# Nanobody variants against the RQC P-site tRNA stabilizing factor

The target is the RQC P-site tRNA stabilizing factor from the Terrabacteria group. The site considered here spans helices, strands and loops, mixing hydrophobic side chains with charged ones, most of them basic.

Target sequence: MRVDKFLKVSRLIKRRTVANDAADAGRISVNGRVVKASYDVKIGDVIEIAFGGKTVQARVLSLDESPRKENAGEMYELL

Starting nanobody: QWQLVESGGGLVQAGGSLRLSCTASGFADPVEVFGWYRQTAGNEREWVAFIFDGGIAIYADSVKGRFTISRDNAKNTVYLQMNSLKPEDTAVYYCAADWWTLRNDALYWGQGTPVTVSS

Predicted structure:
């Protein structure tokens, strides 16, 4: 699953175009490396989202392509 | 001409509550990330909370459990509900916004709303 799609379906970022732009701006890292929006996310990956000099870290727990809204937060754990 | 306008600050006794609001206007796109920072005289701004456009909220340890950040995307507005206030929470509170579609790394800031918590 592309990282921009993962961010969108997990509801970390509501709009896929915003997730894509964040990756293109160098704000998305996986396992300590900045990635393109097309990066293929794996279970156990640690995604970092950078803004304002802070980072938010999330470990990937599942890759459900069509999660229910109430279950989207179960796709990751905030670290 | 964009604006971030805070409101809701004031004087409150310790243990009390306040709700801050910030509305973003003059932007073509919705805010991707809203945040709240606070600043005391002579110090750098301290991060308080962020909320992503998907509604995920992250808090500084010093406010976790007492403060709640929320947003209304239809109104392009972020809120900070501050409960169990302590004198240490006294500061000027700044709304912050990040637009990833503008491809810059700088936060946009409001003018600040002062909060005073008396003992």
């Amino acid at each position: 699953m592309r990282v921009d799609k993962f961010l969108k379906v997990s509801r970390l970022i509501k709009r896929r175009t915003v997730a894509n732009d964040a990756a293109d701006a160098g704000r998305i890292s996986v396992n300590g490396r900045v990635v393109k929006a097309s990066y293929d996310v794996k279970i156990g990956d640690v995604i970092e989202i950078a803004f304002g000099g802070k980072t938010v870290q999330a470990r990937v727990l599942s890759l459900d392509e069509s999660p229910r809204k109430e279950n989207a937060g179960e796709m990751y754990e905030l670290l | 001409q964009w604006q971030l306008v805070e409101s809701g600050g004031g004087l409150v006794q310790a243990g009390g509550s306040l709700r801050l609001s910030c509305t973003a206007s003059g932007f073509a796109d919705p805010v991707e990330v809203f945040g709240w920072y606070r600043q005391t005289a002579g110090n750098e701004r301290e991060w308080v909370a962020f909320i992503f456009d998907g509604g995920i909220a992250i808090y500084a340890d010093s406010v976790k459990g007492r403060f709640t950040i929320s947003r209304d995307n239809a109104k392009n507005t972020v809120y900070l509900q501050m409960n169990s206030l302590k004198p240490e929470d006294t500061a000027v509170y700044y709304c912050a916004a990040d637009w990833w579609t503008l491809r810059n790394d700088a936060l946009y800031w409001g003018q600040g709303t002062p909060v005073t918590v008396s003992s």

All structures and effects described here are model predictions, untested by experiment. Residues are numbered sequentially along each chain, without an antibody numbering scheme. Each step mutates the template, meaning the best nanobody so far.

## Step 1: p.Thr101Ser

The predicted interaction between the target and the p.Thr101Ser variant benefits. The starting nanobody cannot be placed reliably on the target, whereas this one can, with Ser101 in CDR3 grazing target Asp21 and Ala25. Such faint contact does not explain why removing a methyl group helps. This variant becomes the template.

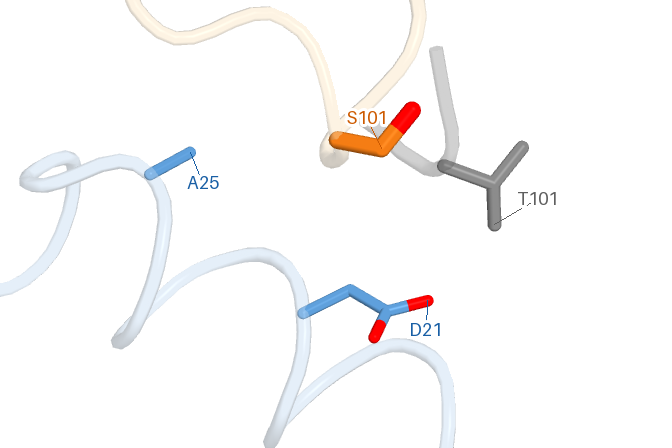
Close-up of p.Thr101Ser, with the old side chain gray, the new one orange, and target Asp21 and Ala25 blue. The close-ups each come from a single predicted structure, whose polar contacts are dashed; the text goes by what most predictions agree on, which may be fewer bonds.

## Step 2: p.Glu32Asn + p.Phe50Arg + p.Gly54Thr

The modelled complex bearing p.Glu32Asn + p.Phe50Arg + p.Gly54Thr is likely far looser than the template's. No dependable pose remains. Binder Phe50 normally rests against target Phe51 and Lys54, where a positive charge may be unwelcome, though the other mutations could share the blame. The template stays.

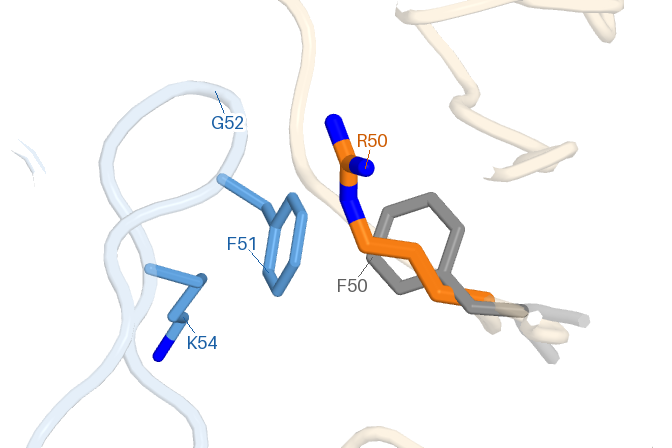
The p.Phe50Arg mutation with target Phe51, Gly52 and Lys54.

## Step 3: p.Phe52Tyr + p.Gly54Tyr + p.Asn104Arg

A note on p.Phe52Tyr + p.Gly54Tyr + p.Asn104Arg: it weakens predicted affinity. Binder Phe52 lies against target Leu12 and Phe51, a greasy setting for an added hydroxyl, and binder Asn104 brushes target Arg27, which might repel another arginine. The variant's pose is too uncertain to confirm either idea, and it is dropped.

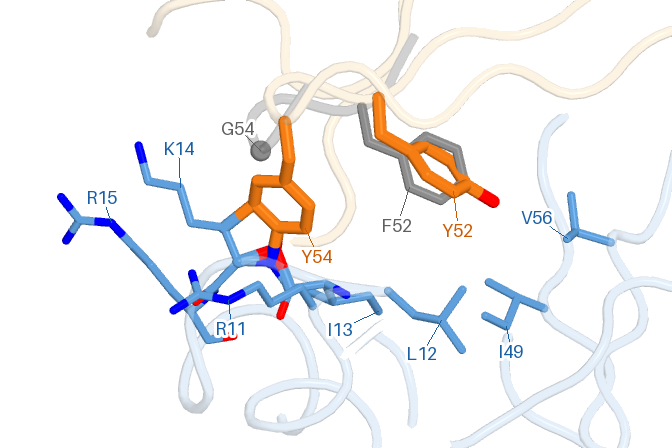
The p.Gly54Tyr + p.Phe52Tyr mutations with target Arg11 through Arg15, Ile49 and Val56.

## Step 4: p.Phe50Ser + p.Asp53Trp + p.Arg103Tyr

Here is what p.Phe50Ser + p.Asp53Trp + p.Arg103Tyr does: it keeps predicted affinity about the same. Ser50 retains target Phe51 but loses Lys54, Tyr103 lets go of target Ala25, and Trp53 reaches target Arg11 as well as Lys14. The pose shifts, moving binder Ile56 from target Leu12 to Tyr76 and Leu78. Gains and losses may cancel, and the template stays.

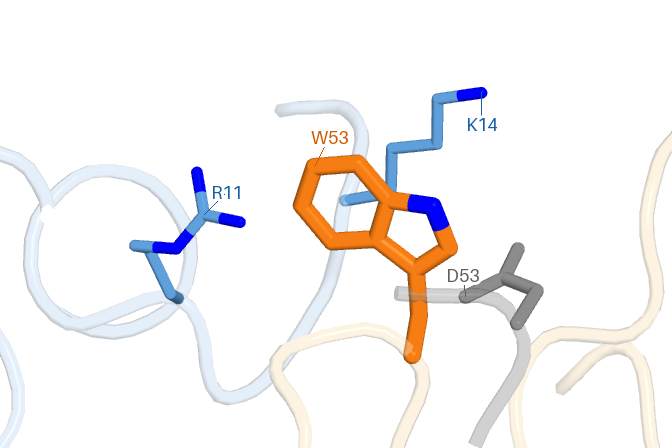
The p.Asp53Trp mutation with target Arg11 and Lys14.

## Step 5: p.Val33Ile + p.Ile56Leu + p.Trp100Ile

Consider p.Val33Ile + p.Ile56Leu + p.Trp100Ile. It helps predicted binding. Ile33 keeps target Phe51, while Leu56 trades packing against target Leu12 for light contact with Leu12, Tyr76 and Leu78. Ile100 still meets target Ile13, Val18, Ala22 and Phe51, but loses Ile49 and a backbone hydrogen bond to Arg27. These contacts do not explain the gain. All three mutations carry forward.

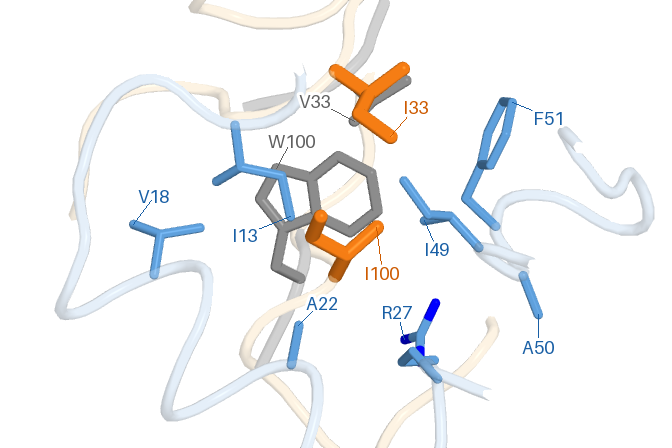
The p.Trp100Ile + p.Val33Ile mutations with target Ile13, Val18, Ala22, Ile49 and Phe51.

## Step 6: p.Asp98Trp + p.Ile100Trp + p.Ser101Arg

Predicted binding after p.Asp98Trp + p.Ile100Trp + p.Ser101Arg is stronger. Position 98 exchanges a salt bridge to target Arg27 and a hydrogen bond to Gly52 for packing against both and Phe51. Trp100 regains target Ile49, Arg101 has no lasting partner, and binder Asp105 settles against target Gly52 and Gly53. The large rings plausibly bury more surface, but no mutation is isolated. This becomes the template.

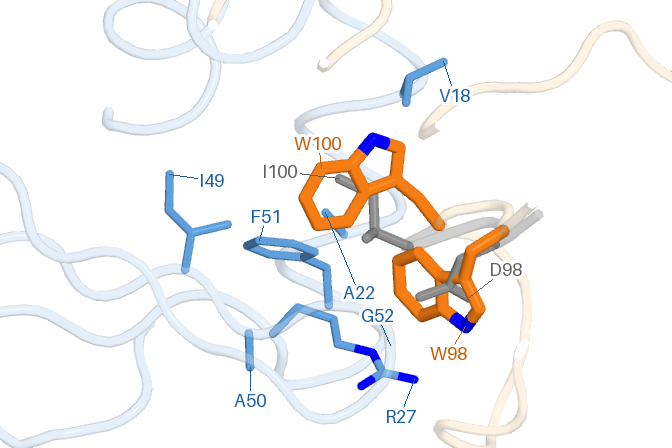
The p.Ile100Trp + p.Asp98Trp mutations with target Arg27, Ile49, Phe51 and Gly52.

## Step 7: p.Phe50Tyr + p.Phe52Met + p.Gly54Glu

The computed interaction with the p.Phe50Tyr + p.Phe52Met + p.Gly54Glu variant suffers. Tyr50 adds a hydrogen bond to the target's Gly52 backbone and Glu54 leans on target Lys14, but Met52 loses target Leu12. New polar contacts may not repay the cost of shedding water and losing an aromatic ring. The template stays.

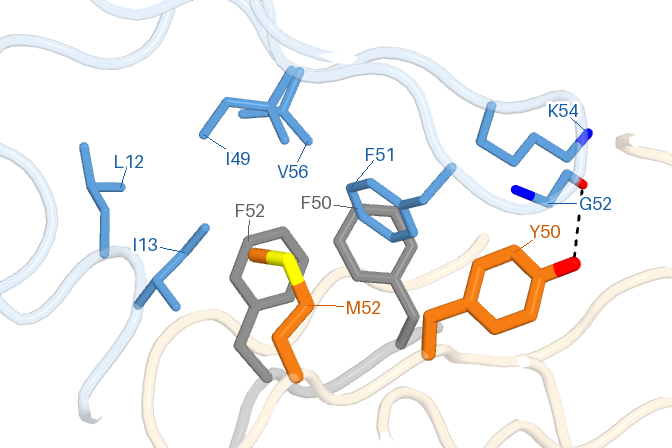
The p.Phe50Tyr + p.Phe52Met mutations with target Leu12, Phe51, Gly52 and Lys54.

## Step 8: p.Asp105Gln

The modelled complex bearing p.Asp105Gln is likely looser than the template's. Gln105 hydrogen-bonds to the backbone of target Gly52 and Gly53 but gives up aspartate's salt bridge to Arg27. With tryptophan at binder position 98, that arginine probably lacks an acidic partner. The template keeps Asp105.

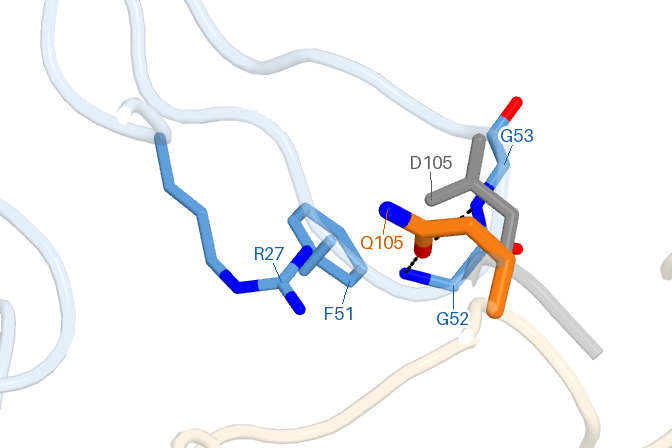
The p.Asp105Gln mutation with target Arg27, Gly52 and Gly53.

## Step 9: p.Ile33Val + p.Trp100Leu + p.Arg103Pro

The combination p.Ile33Val + p.Trp100Leu + p.Arg103Pro greatly weakens predicted affinity. Val33 keeps target Phe51, but Leu100 loses target Val18, Ile49 and Phe51. Although the Leu100 and Pro103 backbones bond to target Arg27, binder Asp105 loses its salt bridge there. Thinner packing and the missing charge pair may both matter. The template stays.

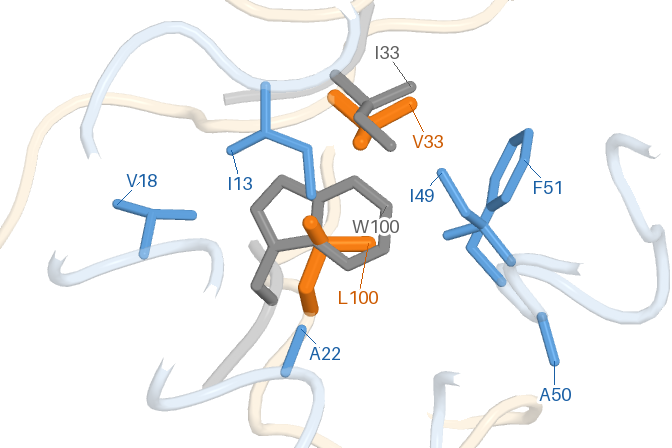
The p.Trp100Leu + p.Ile33Val mutations with target Ile13, Val18, Ala22, Ile49 and Phe51.

## Step 10: p.Glu32Phe + p.Ile33Met

Here is what p.Glu32Phe + p.Ile33Met does: it sharply lowers predicted affinity. Met33 retains target Phe51, and position 32 spreads from target Val18 onto Ile13 and Phe51. Meanwhile, binder Trp100 loses target Ile13, Ile49 and Phe51, suggesting that the bulkier CDR1 competes with it for the same surface. Neither mutation is kept.

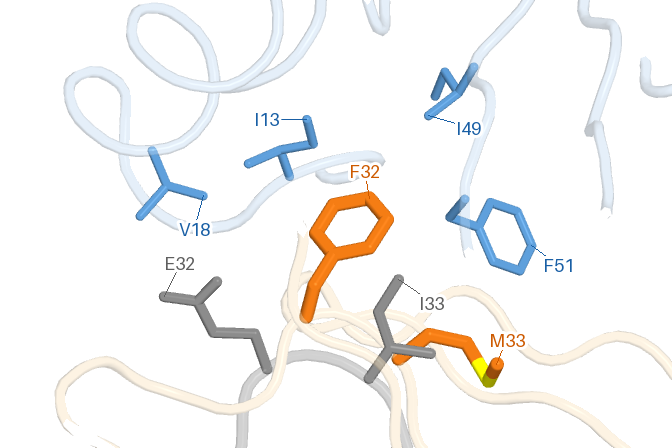
The p.Glu32Phe + p.Ile33Met mutations with target Ile13, Val18, Ile49 and Phe51.

## Step 11: p.Trp98Val

Now take p.Trp98Val. It badly hurts predicted binding. Tryptophan covers target Arg27, Phe51 and Gly52, whereas valine holds nothing consistently, and binder Leu102 and Asn104 lose their backbone bonds to target Arg27. Valine seems to offer neither tryptophan's reach nor aspartate's charge. The template stays.

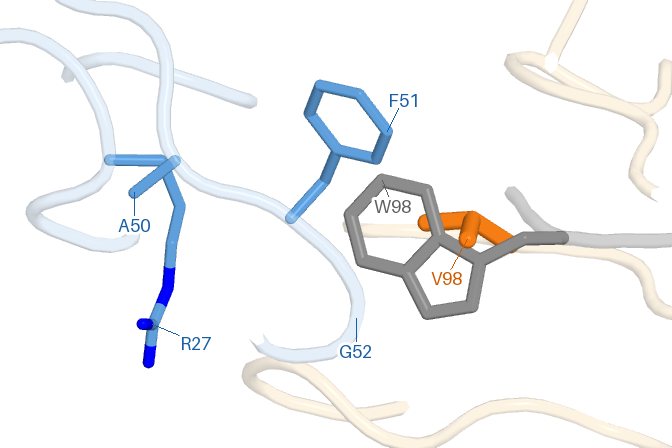
The p.Trp98Val mutation with target Arg27, Phe51 and Gly52.

## Step 12: p.Asn104Asp

Predicted binding after p.Asn104Asp is about the same. Both residues bond to target Arg27 through their backbone, which probably explains why the side chain's new charge matters little. The template keeps Asn104.

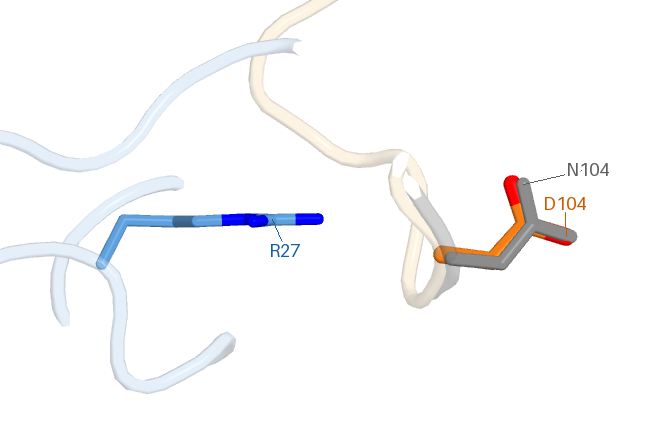
The p.Asn104Asp mutation with target Arg27.

## Step 13: p.Glu32Asp + p.Arg101Ser

The predicted interaction with the p.Glu32Asp + p.Arg101Ser variant benefits. The shorter Asp32 withdraws from target Val18, and neither residue at binder position 101 has a steady partner, so contacts do not explain the result. Removing a positive charge near a basic site might contribute. Both mutations join the template.

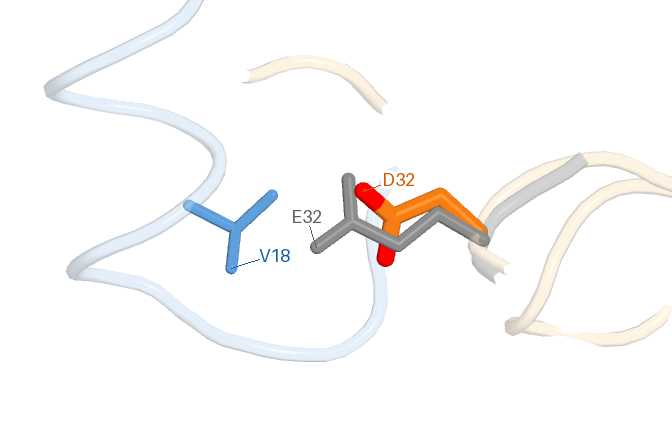
The p.Glu32Asp mutation with target Val18.

## Step 14: p.Trp98Asp + p.Asp105Gln

The modelled complex bearing p.Trp98Asp + p.Asp105Gln is likely tighter than the template's. Asp98 gives up ring packing but restores its salt bridge to target Arg27 and its bond to the Gly52 backbone. Gln105 lies against target Arg27 and Ala50 and bonds to the Gly53 backbone. The backbones of binder Trp99 and Trp100 also engage target Arg27.

Compare step 8, where glutamine alone is unfavorable. The likely difference is that Asp98 now takes over the salt bridge that position 105 surrenders. Both mutations carry forward.

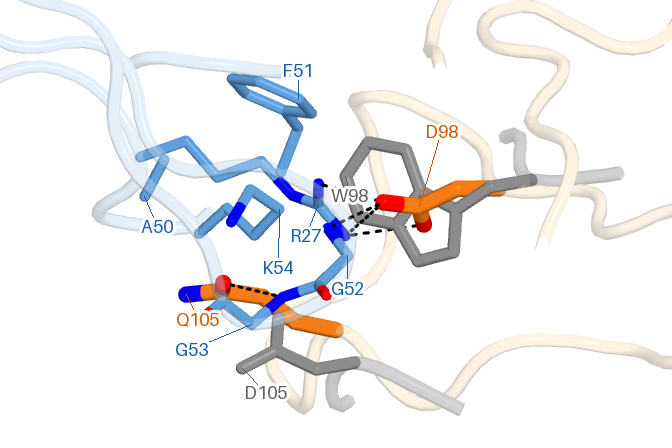
The p.Asp105Gln + p.Trp98Asp mutations with target Arg27, Ala50, Gly52 and Gly53.

## Step 15: p.Trp99Leu + p.Leu107Phe

A note on p.Trp99Leu + p.Leu107Phe: it greatly weakens predicted affinity. Leu99 keeps the backbone bond to target Arg27, and Phe107 adds target Phe51 to Gly52, while binder Gln105 slips off target Arg27. These modest changes hardly explain so large a drop; Trp99 may help support the loop's shape. The template stays.

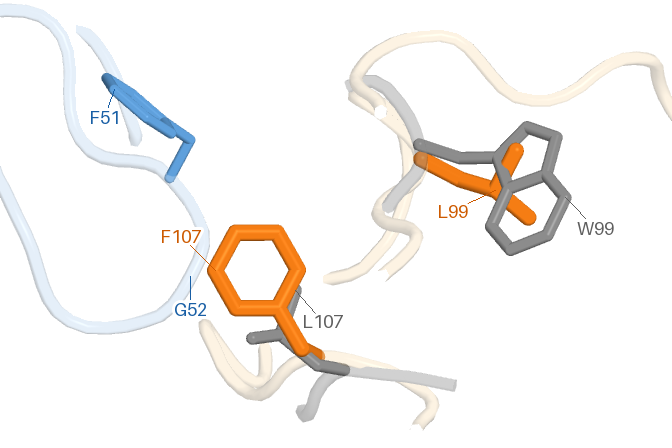
The p.Leu107Phe + p.Trp99Leu mutations with target Phe51 and Gly52.

## Step 16: p.Asp53Trp + p.Asp98Tyr + p.Gln105Tyr

Here is what p.Asp53Trp + p.Asp98Tyr + p.Gln105Tyr does: it lowers predicted affinity. Tyr98 replaces the salt bridge to target Arg27 with a hydrogen bond. Trp53 and Tyr105 find packing but forfeit bonds to the target backbone at Lys14 and Gly53, respectively. New salt bridges from binder Asp29 to target Lys14 and Arg15 apparently cannot compensate. The template stays.

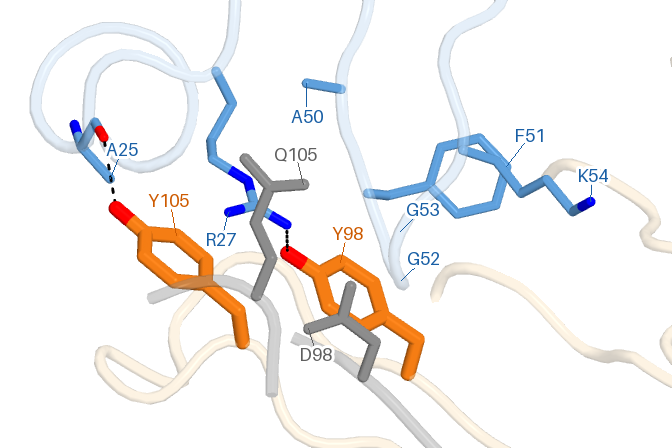
The p.Gln105Tyr + p.Asp98Tyr mutations with target Ala25, Arg27, Phe51 and Gly53.

## Step 17: p.Asp53Gly + p.Gly54His

Consider p.Asp53Gly + p.Gly54His. It severely hurts predicted binding. Gly53 loses aspartate's packing and hydrogen bond with target Lys14, although His54 now rests on target Arg11 and Lys14. The lost contacts may be responsible, or CDR2 may need glycine's flexibility at position 54. Neither mutation is kept.

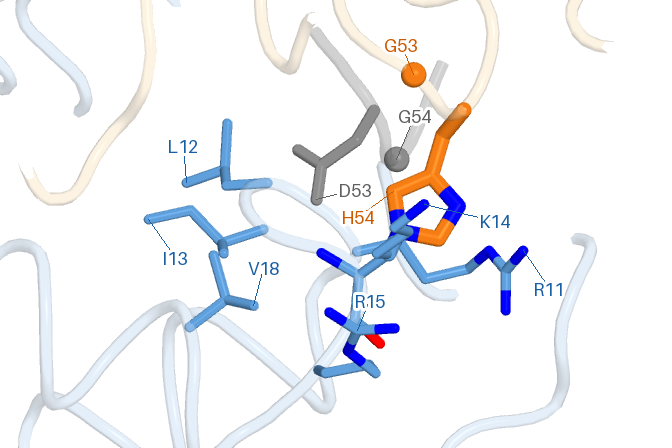
The p.Gly54His + p.Asp53Gly mutations with target Arg11 through Arg15.

## Step 18: p.Trp99Gln + p.Leu102Tyr + p.Gln105Ile

Predicted binding after p.Trp99Gln + p.Leu102Tyr + p.Gln105Ile is much weaker. Positions 99 and 102 retain their backbone bonds to target Arg27. Ile105 gains target Phe51 but loses the hydrogen bond to Gly53. That loss may contribute, as may replacing binder Trp99 again, but the effects cannot be separated. The template stays.

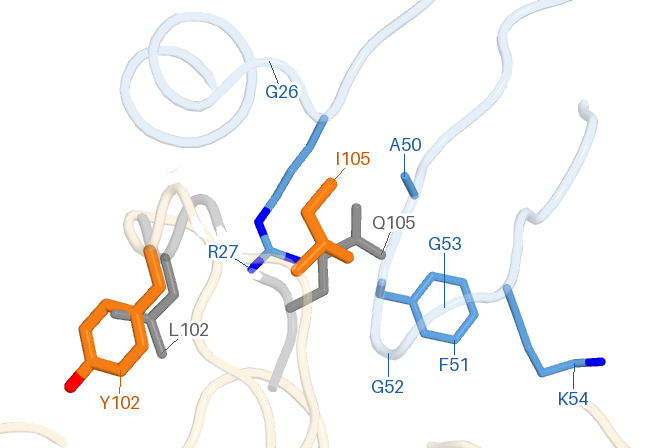
The p.Gln105Ile + p.Leu102Tyr mutations with target Arg27, Ala50, Phe51 and Gly53.

## What the target wants from a binder

The best design is the step 14 variant, predicted to bind far better than the start. Its net changes are p.Glu32Asp + p.Val33Ile + p.Ile56Leu + p.Thr101Ser + p.Asp105Gln.

Final sequence: QWQLVESGGGLVQAGGSLRLSCTASGFADPVDIFGWYRQTAGNEREWVAFIFDGGLAIYADSVKGRFTISRDNAKNTVYLQMNSLKPEDTAVYYCAADWWSLRNQALYWGQGTPVTVSS

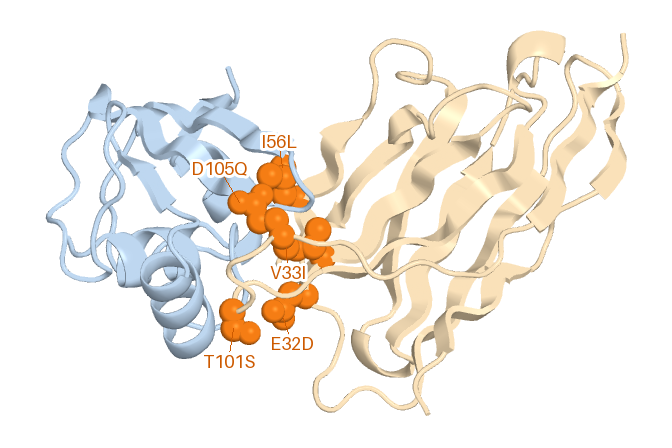
The whole final complex, with the target pale blue, the binder pale orange and side chains that differ from the start as orange spheres.

The predictions favor hydrophobic cover for target Phe51, supplied by binder Ile33, Phe50, Phe52, Ile58 and Trp100. That tryptophan also spans target Ile13, Val18, Ala22 and Ile49, although isoleucine takes its place in one improved variant.

They also favor an acidic partner for target Arg27, ideally binder Asp98, supported by CDR3 backbone hydrogen bonds. With Asp98 present, glutamine suits position 105 and bonds to target Gly53. In CDR2, Asp53 holds the target's Lys14 backbone.

The clearest things to avoid are valine at binder position 98 and removing the only salt bridge to target Arg27. Combined mutations argue more tentatively against bulk at binder position 32, positive charge at 50, and replacing Gly54 or Trp99. Throughout, the predictions favor judging a new contact together with whatever it displaces.